Antibody substitutions against a DUF4258 protein

The target is a DUF4258 domain-containing protein from the Microgenomates group, possibly just one domain of it. The site spans helices, strands and loops, mixing charged and hydrophobic side chains.

Target sequence: MVLKIIFTKHAKEVKFPLLAKHGFRLTEANVVVAINSPDHEDKDTEPPNVIASKSFDRRHVLRVVYKKEGDIIKVITFYPAEKGRYY

Starting antibody Fv: VH: EVQLLESGGGLVQPGGSLRLSCAASGFPFELSIMSWVRQAPGKGLEWVSSIISVADEIYYADSVKGRFTISRDNSKNTLYLQMNSLRAEDTAVYYCARYPEFPRRPEEATVVWGQGTTVTVSS VL: QAVLTQPASLSASPGASASLTCTLRSGINVGRKIIYWYQQKPGSPPQYLLRYLSDSDKQQGSGVPSRFSGSKDASANAGILLISGLQSEDEADYYCMIVHNNPDVFGGGTKLTVL

A model of the two together, with the target as the first chain:
Amino acid sequence: MVLKIIFTKHAKEVKFPLLAKHGFRLTEANVVVAINSPDHEDKDTEPPNVIASKSFDRRHVLRVVYKKEGDIIKVITFYPAEKGRYY
Amino acid sequence: EVQLLESGGGLVQPGGSLRLSCAASGFPFELSIMSWVRQAPGKGLEWVSSIISVADEIYYADSVKGRFTISRDNSKNTLYLQMNSLRAEDTAVYYCARYPEFPRRPEEATVVWGQGTTVTVSS
Amino acid sequence: QAVLTQPASLSASPGASASLTCTLRSGINVGRKIIYWYQQKPGSPPQYLLRYLSDSDKQQGSGVPSRFSGSKDASANAGILLISGLQSEDEADYYCMIVHNNPDVFGGGTKLTVL
């Protein structure tokens, strides 16, 4: 089920530019896919936040930290990570 | 050349404070996972704290939570560990370590350790 | 139950091979984890040896001889550091490490004696 997904000001204004500066062309669509079809979810490390992980290339996963508030999913932050680092 | 240099160790009485620094060079500091790892005399390696710049996340070992504060200054390529309310069991050599956050090629996956700075907590 | 278990000691002869194991706790799949290996000689800081995820995703530390290699034993749920052609200078403590729910988790270390 797809809920309404909202990005924070920090995610839009800090994370996307930072990642682009370092050569990662990640989009809001990539984040949405990771939330809706994750390869792995961690609900235990930072409750009530969920950490979704989705492979996006041979060496990396996209990790997305989000929080469900009613009918809305709020994206707190996201970042690439190497495969095997976290799970 | 990638280098890490710790400083700020010394002799301190229980309840005292010290601030450790780790000067970094030769890699993109803002894309690194930076950690403090300590080793008590005659003991193994014990993770203390990590800061993940891209994730904006900070983690502490249970043994130091509430007493130690990790921070970084990206403009100075420097990692810090503020240690308060020190105890005898905090006596150790403190190392900083760098892990690449998302290496694109195998050669970028190099892990680097500093030489360590000694903290002694004793009356 | 410890997250990583290493034997406390291991002995081997010069010229032989040593196989150092790092066993992950049940519930952590060694196949999904990067295993990091460090060497520490008495009085010195740890030195990064290598990391191993798979044969296609591994990395040797700068200046680390090729006689040091990593692998995994899936049936034992363990990472393995193989040191072939043992030399007297390989006598040291060896630590494995993984990332597990964000802290870095070290094994207890193995003291390798070359005799």

Structures and binding changes alike come from computation, not laboratory measurement. Numbering runs sequentially along each chain. Antibody residues are marked VH or VL, and unmarked residues are the target's. Each trial modifies the baseline, the best design so far.

1. The starting design has no dependable pose. What follows from P to Y at position 106 of VH, in CDR-H3, together with V to E at position 99 of VL, in CDR-L3? The pair scores below the baseline. The pose stays uncertain, so contacts cannot explain the result, and neither substitution can be blamed alone.

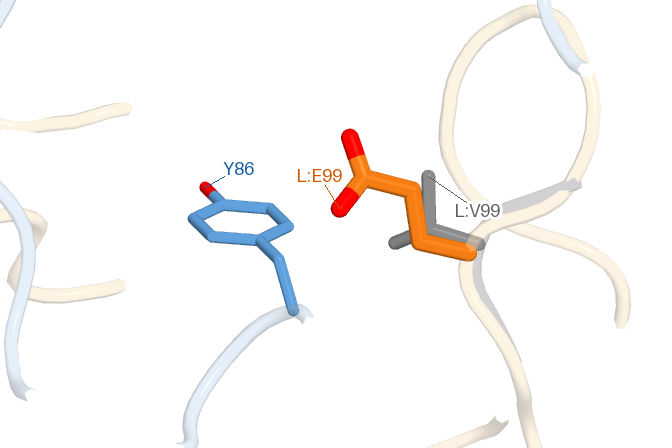
V to E at VL position 99 near Y86, with the old binder laid onto the new pose, the old side chain gray, the new one orange and target residues blue. These views use one predicted model apiece and draw its polar contacts as dashes; the discussion ignores those that don't recur across predictions.

2. What about I to D at position 34 of VL, a CDR-L1 residue with no contacts yet assigned? Predicted affinity is lower, and again no reliable pose emerges. A negative charge may be unwelcome here, though there are no contacts to test that idea against.

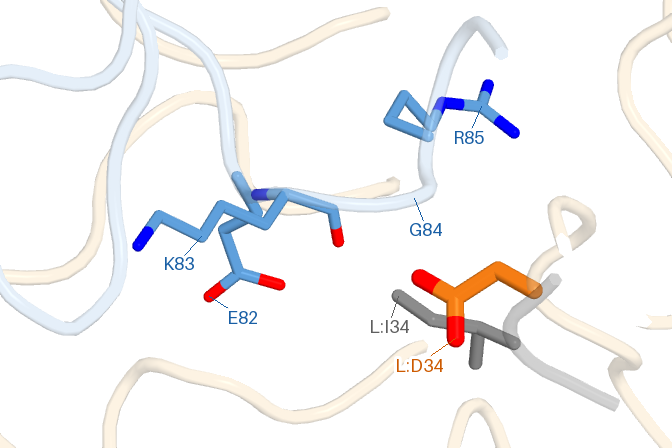
I to D at VL position 34, with E82, K83, G84 and R85.

3. Suppose the change is instead I to L at position 34 of VL? This is predicted to be advantageous and becomes the baseline. In a now well-defined pose, VL L34 rests against E82, G84 and R85 and forms a backbone-to-backbone hydrogen bond with G84. Leucine and isoleucine are isomers, so shape probably helps the loop settle.

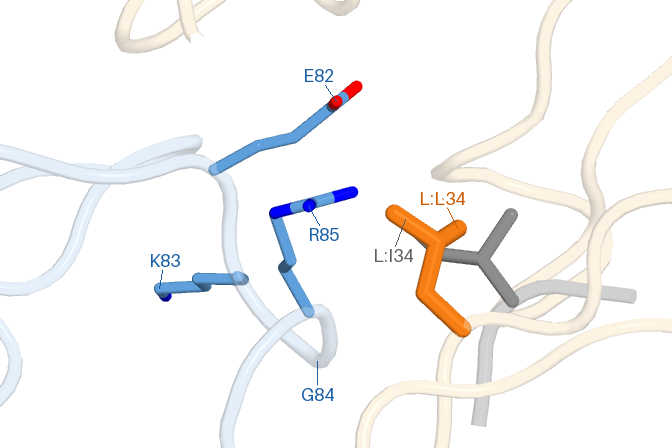
I to L at VL position 34, with E82, K83, G84 and R85.

4. In CDR-H3, VH Y99 only grazes R85. What does Y to T at position 99 do? It scores above the baseline and is kept. Threonine also just brushes R85, so the contacts leave the gain unexplained.

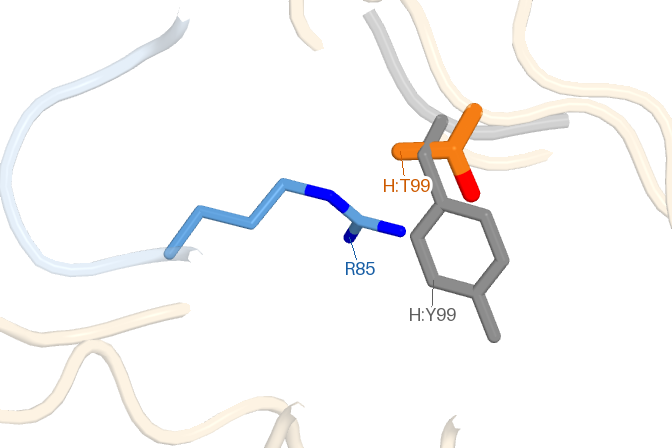
Y to T at VH position 99, with R85.

5. In CDR-H2, VH A55 lies against Y79. How does A to L at position 55 fare? Predicted affinity is far lower, and the antibody can no longer be placed reliably. Alanine's methyl group may occupy a space too tight for a larger side chain.

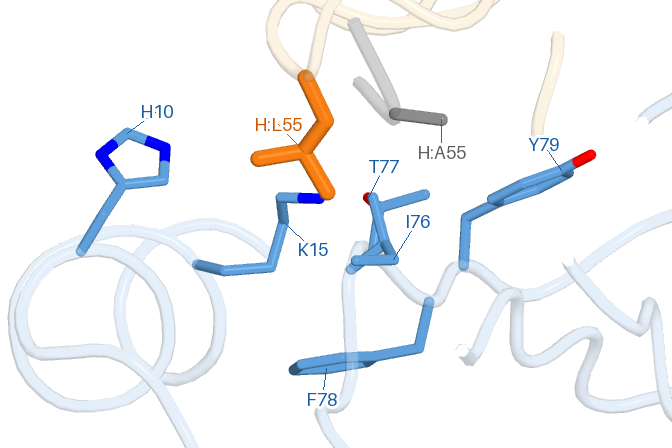
A to L at VH position 55, with the variant laid onto the earlier pose near K15, T77 and Y79.

6. VH I33, in CDR-H1, packs against R85. What comes of I to T at position 33? Predicted affinity is higher, and the substitution carries forward. Threonine only skims R85 and Y86, but VH T99 and VH E101 now pack against R85, and VH E30 against L18. A smaller side chain may let its neighbours close around the arginine, outweighing losses that include the salt bridge from VL D104 to R85.

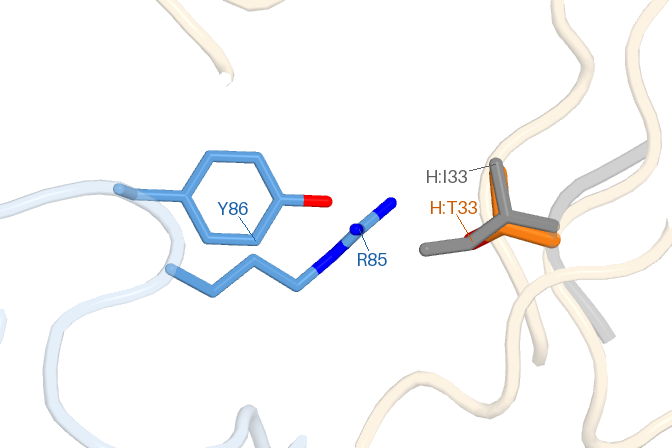
I to T at VH position 33, with R85 and Y86.

7. VH I52, in CDR-H2, leans on Y79. What happens with I to L at position 52? The variant scores far below the baseline. Leucine still reaches Y79, but VH V54 and VH A55 lose that ring, and the backbone hydrogen bond from VH A55 to T77 goes too. Isoleucine's branching probably supports the surrounding loop.

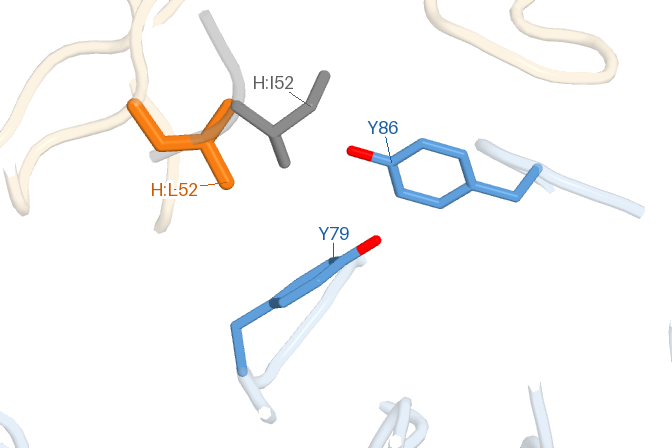
I to L at VH position 52, with Y79 and Y86.

8. VH L31 in CDR-H1 touches H22, while VL P103 in CDR-L3 has no consistent partner. What if we combine L to I at position 31 of VH with P to R at position 103 of VL? The pair is predicted to be advantageous, and both stay. VH I31 meets L18 as well as H22, and VL R103 grazes E46. Elsewhere, VH P28 gains H22, and VH E57 no longer sits near the like charge of E46. Better helix packing or reduced repulsion could contribute, but the two substitutions cannot be separated.

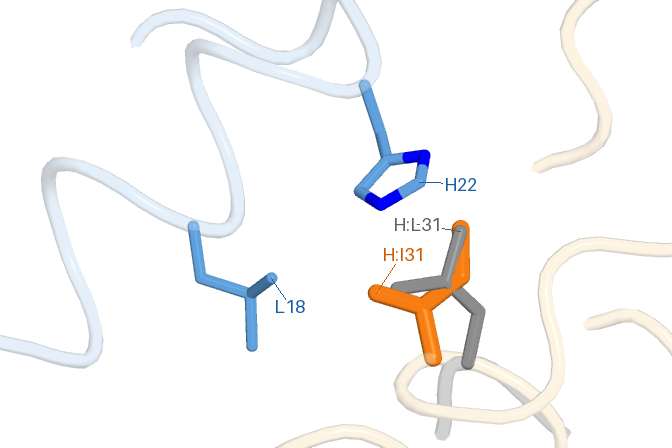
L to I at VH position 31, with L18 and H22.

9. In CDR-L1, VL R32 brushes G84 and Y87, VL K33 hydrogen-bonds to the R85 backbone, and VL L34 contacts G84 and R85. What of R to G at position 32, K to L at position 33 and L to F at position 34 together? They score about level with the baseline and are not kept. VL G32 retains the light contacts, VL L33 packs against Y86 and Y87, and VL F34 meets E82 and G84, preserving the backbone bond to G84. Gains and losses may roughly cancel.

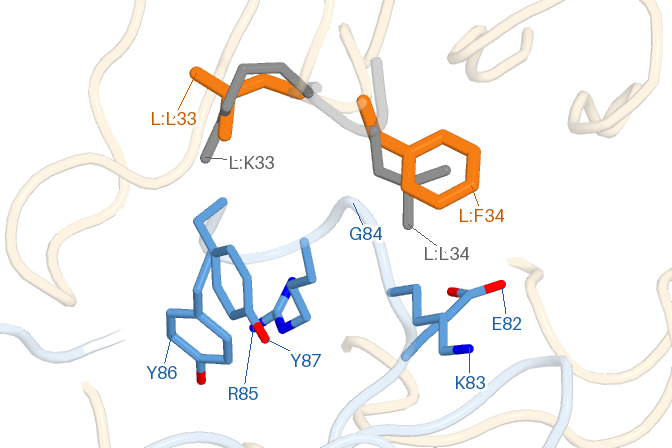
L to F at VL position 34 and K to L at VL position 33, with E82 through Y87.

10. VL V99, in CDR-L3, sits against R85 and Y86. Where does V to Q at position 99 lead? Predicted affinity is lower. Glutamine touches the same pair, while the VL K33 hydrogen bond moves from the backbone of R85 to that of Y86. A compact nonpolar side chain seems to fit better than a longer polar one.

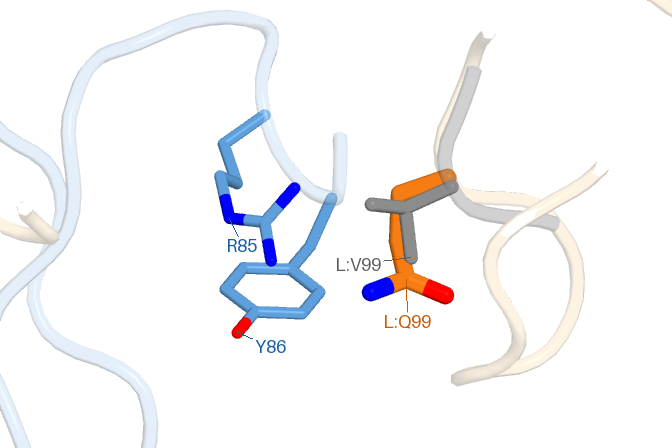
V to Q at VL position 99, with R85 and Y86.

11. VH I31 contacts L18 and H22. Does I to V at position 31 matter? It is predicted to be tolerated, with little change, and the baseline stands. Valine keeps both partners, which probably suffices even though VH P28 loses H22.

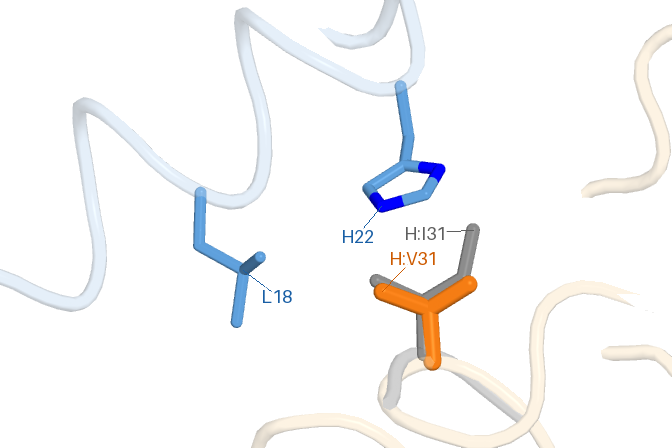
I to V at VH position 31, with L18 and H22.

12. VH I31 touches L18 and H22, and VL L34 touches G84 and R85. In CDR-H3, VH E101 makes a salt bridge with R85 and hydrogen bonds to Y86 and the E82 backbone. What results from I to Y at position 31 and E to F at position 101 of VH, plus L to Y at position 34 of VL? The set is predicted to be severely damaging. All three rings find contacts, but the pose shifts, the salt bridge and the backbone bonds to E82 and G84 vanish, and VH I52 leaves Y79. Their combined bulk may displace the loops.

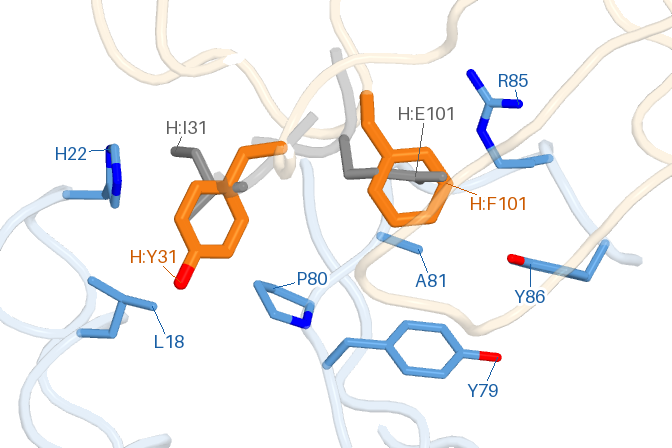
E to F at VH position 101 and I to Y at VH position 31, with L18, H22, Y79, R85 and Y86.

13. VH A55 rests on T77 and Y79, and the framework residue VL R51 forms a salt bridge with E82. How about A to Y at position 55 of VH with R to Y at position 51 of VL? Together they score below the baseline. VH Y55 finds no lasting contact, while VL Y51 packs against E82 and hydrogen-bonds to it. Either bulk in CDR-H2 or the lost charge pairing could be responsible.

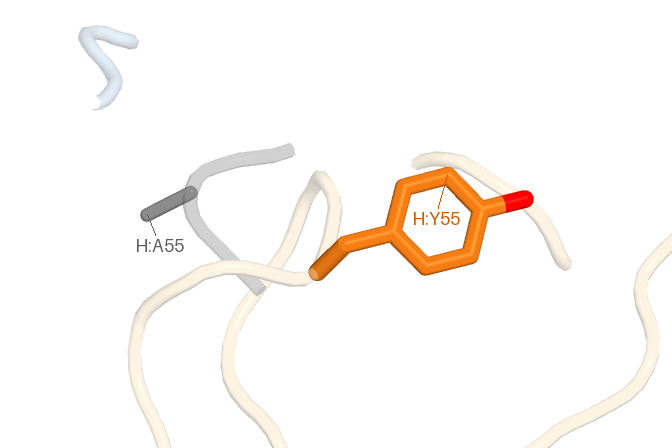
A to Y at VH position 55, with the old binder laid onto the new pose and no target residue close enough to draw.

14. VH E57 in CDR-H2 touches T77, VH P103 in CDR-H3 grazes E82, and VL L34 contacts G84 and R85. What do we get from E to L at position 57 and P to S at position 103 of VH, with L to T at position 34 of VL? Predicted affinity is higher, and all three enter the baseline. VH L57 packs against T77 and Y79. VH S103 makes backbone hydrogen bonds to R59 and H60 and side-chain ones to R59 and E82. VL T34 keeps the G84 bond and adds one to the K83 backbone. Small hydroxyl groups plausibly suit these polar surfaces, as leucine suits the ring, but no substitution earns individual credit.

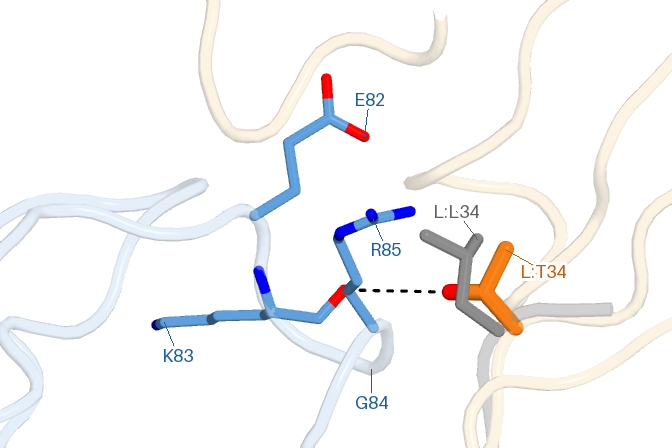
L to T at VL position 34, with E82, K83, G84 and R85.

15. VH E101 still engages E82, R85 and Y86. What is the effect of E to L at position 101? Predicted affinity is about the same, so glutamate stays. Leucine gives up the salt bridge and the Y86 hydrogen bond but keeps the backbone bond to E82. Its packing against Y79 and Y86 may compensate.

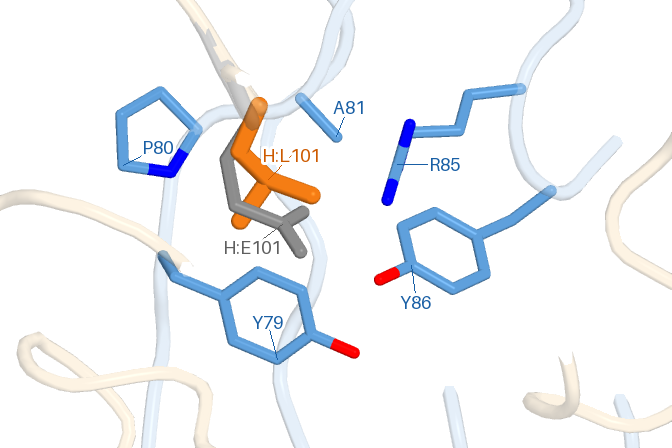
E to L at VH position 101, with Y79, R85 and Y86.

16. VH D56, in CDR-H2, just reaches H10. What does D to A at position 56 bring? It is predicted to be tolerated, leaving the baseline in place. Alanine has no regular target contact, suggesting that aspartate contributes little.

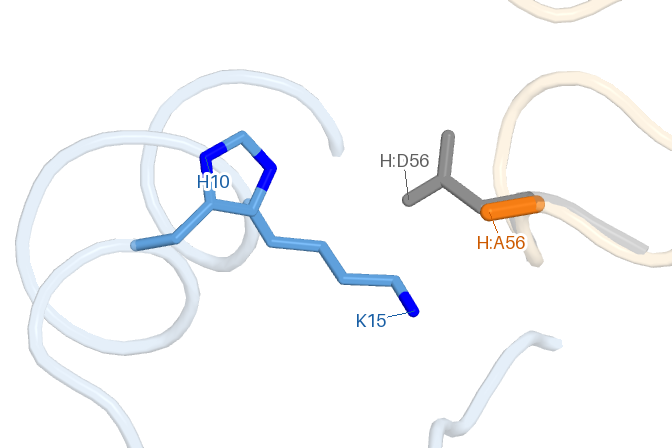
D to A at VH position 56, with H10 and K15.

17. And E to D at position 101 of VH, shortening the residue that meets E82, R85 and Y86? The variant scores about even with the baseline and is not adopted. Aspartate keeps the E82 backbone bond, the R85 salt bridge and the Y86 hydrogen bond. Since leucine also serves, the shared backbone bond may matter more than charge.

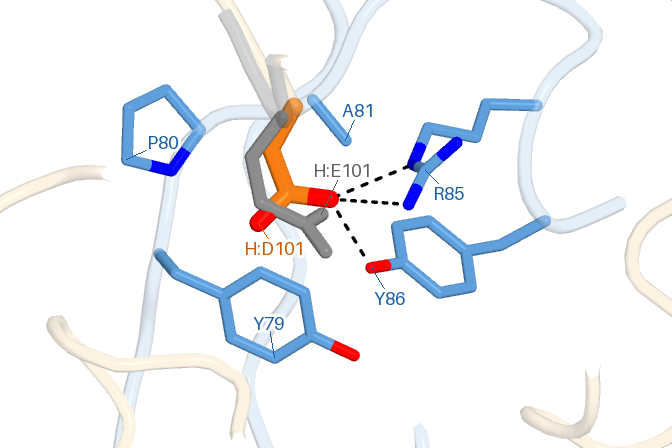
E to D at VH position 101, with Y79, R85 and Y86.

The best design overall comes from trial 14. It scores far above the start and has a confidently predicted interface, carrying the new residues VH I31, VH T33, VH L57, VH T99, VH S103, VL T34 and VL R103.

Final sequence: VH: EVQLLESGGGLVQPGGSLRLSCAASGFPFEISTMSWVRQAPGKGLEWVSSIISVADLIYYADSVKGRFTISRDNSKNTLYLQMNSLRAEDTAVYYCARTPEFSRRPEEATVVWGQGTTVTVSS VL: QAVLTQPASLSASPGASASLTCTLRSGINVGRKTIYWYQQKPGSPPQYLLRYLSDSDKQQGSGVPSRFSGSKDASANAGILLISGLQSEDEADYYCMIVHNNRDVFGGGTKLTVL

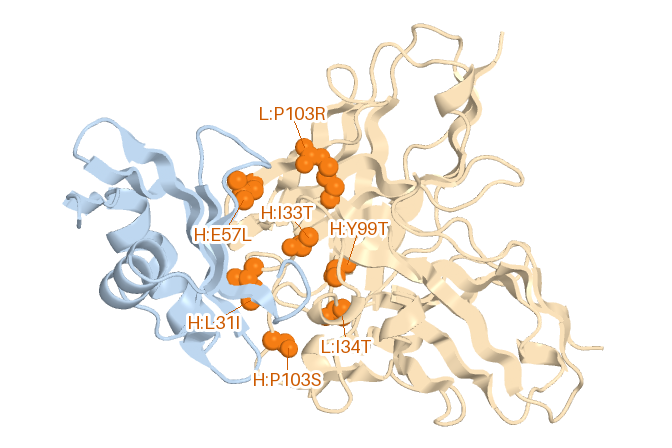
The final complex, with the target pale blue, the binder pale orange and side chains that differ from the start as orange spheres.

What, then, does this target want? Around Y79, the predictions favor closely fitted nonpolar residues: isoleucine at VH 52 and a small alanine at VH 55, accompanied by VH V54 and VH L57. Against L18 and H22, isoleucine or valine serves at VH 31. Beside R85, they favor threonine at VH 33 and VH 99, and valine at VL 99.

The favored designs also pair backbone with backbone, VH 101 with E82 and VL 34 with G84. The first position accepts glutamate, aspartate or leucine, and the second takes leucine or, alongside other substitutions, threonine. Polar contacts complete the modelled interface, including hydrogen bonds from VH S103 and salt bridges from VH R104 to D57 and VL R51 to E82.

The predictions disfavor leucine at VH 52, bulk at VH 55, aspartate at VL 34, longer polar side chains at VL 99, and aromatic rings placed together at VH 31, VH 101 and VL 34.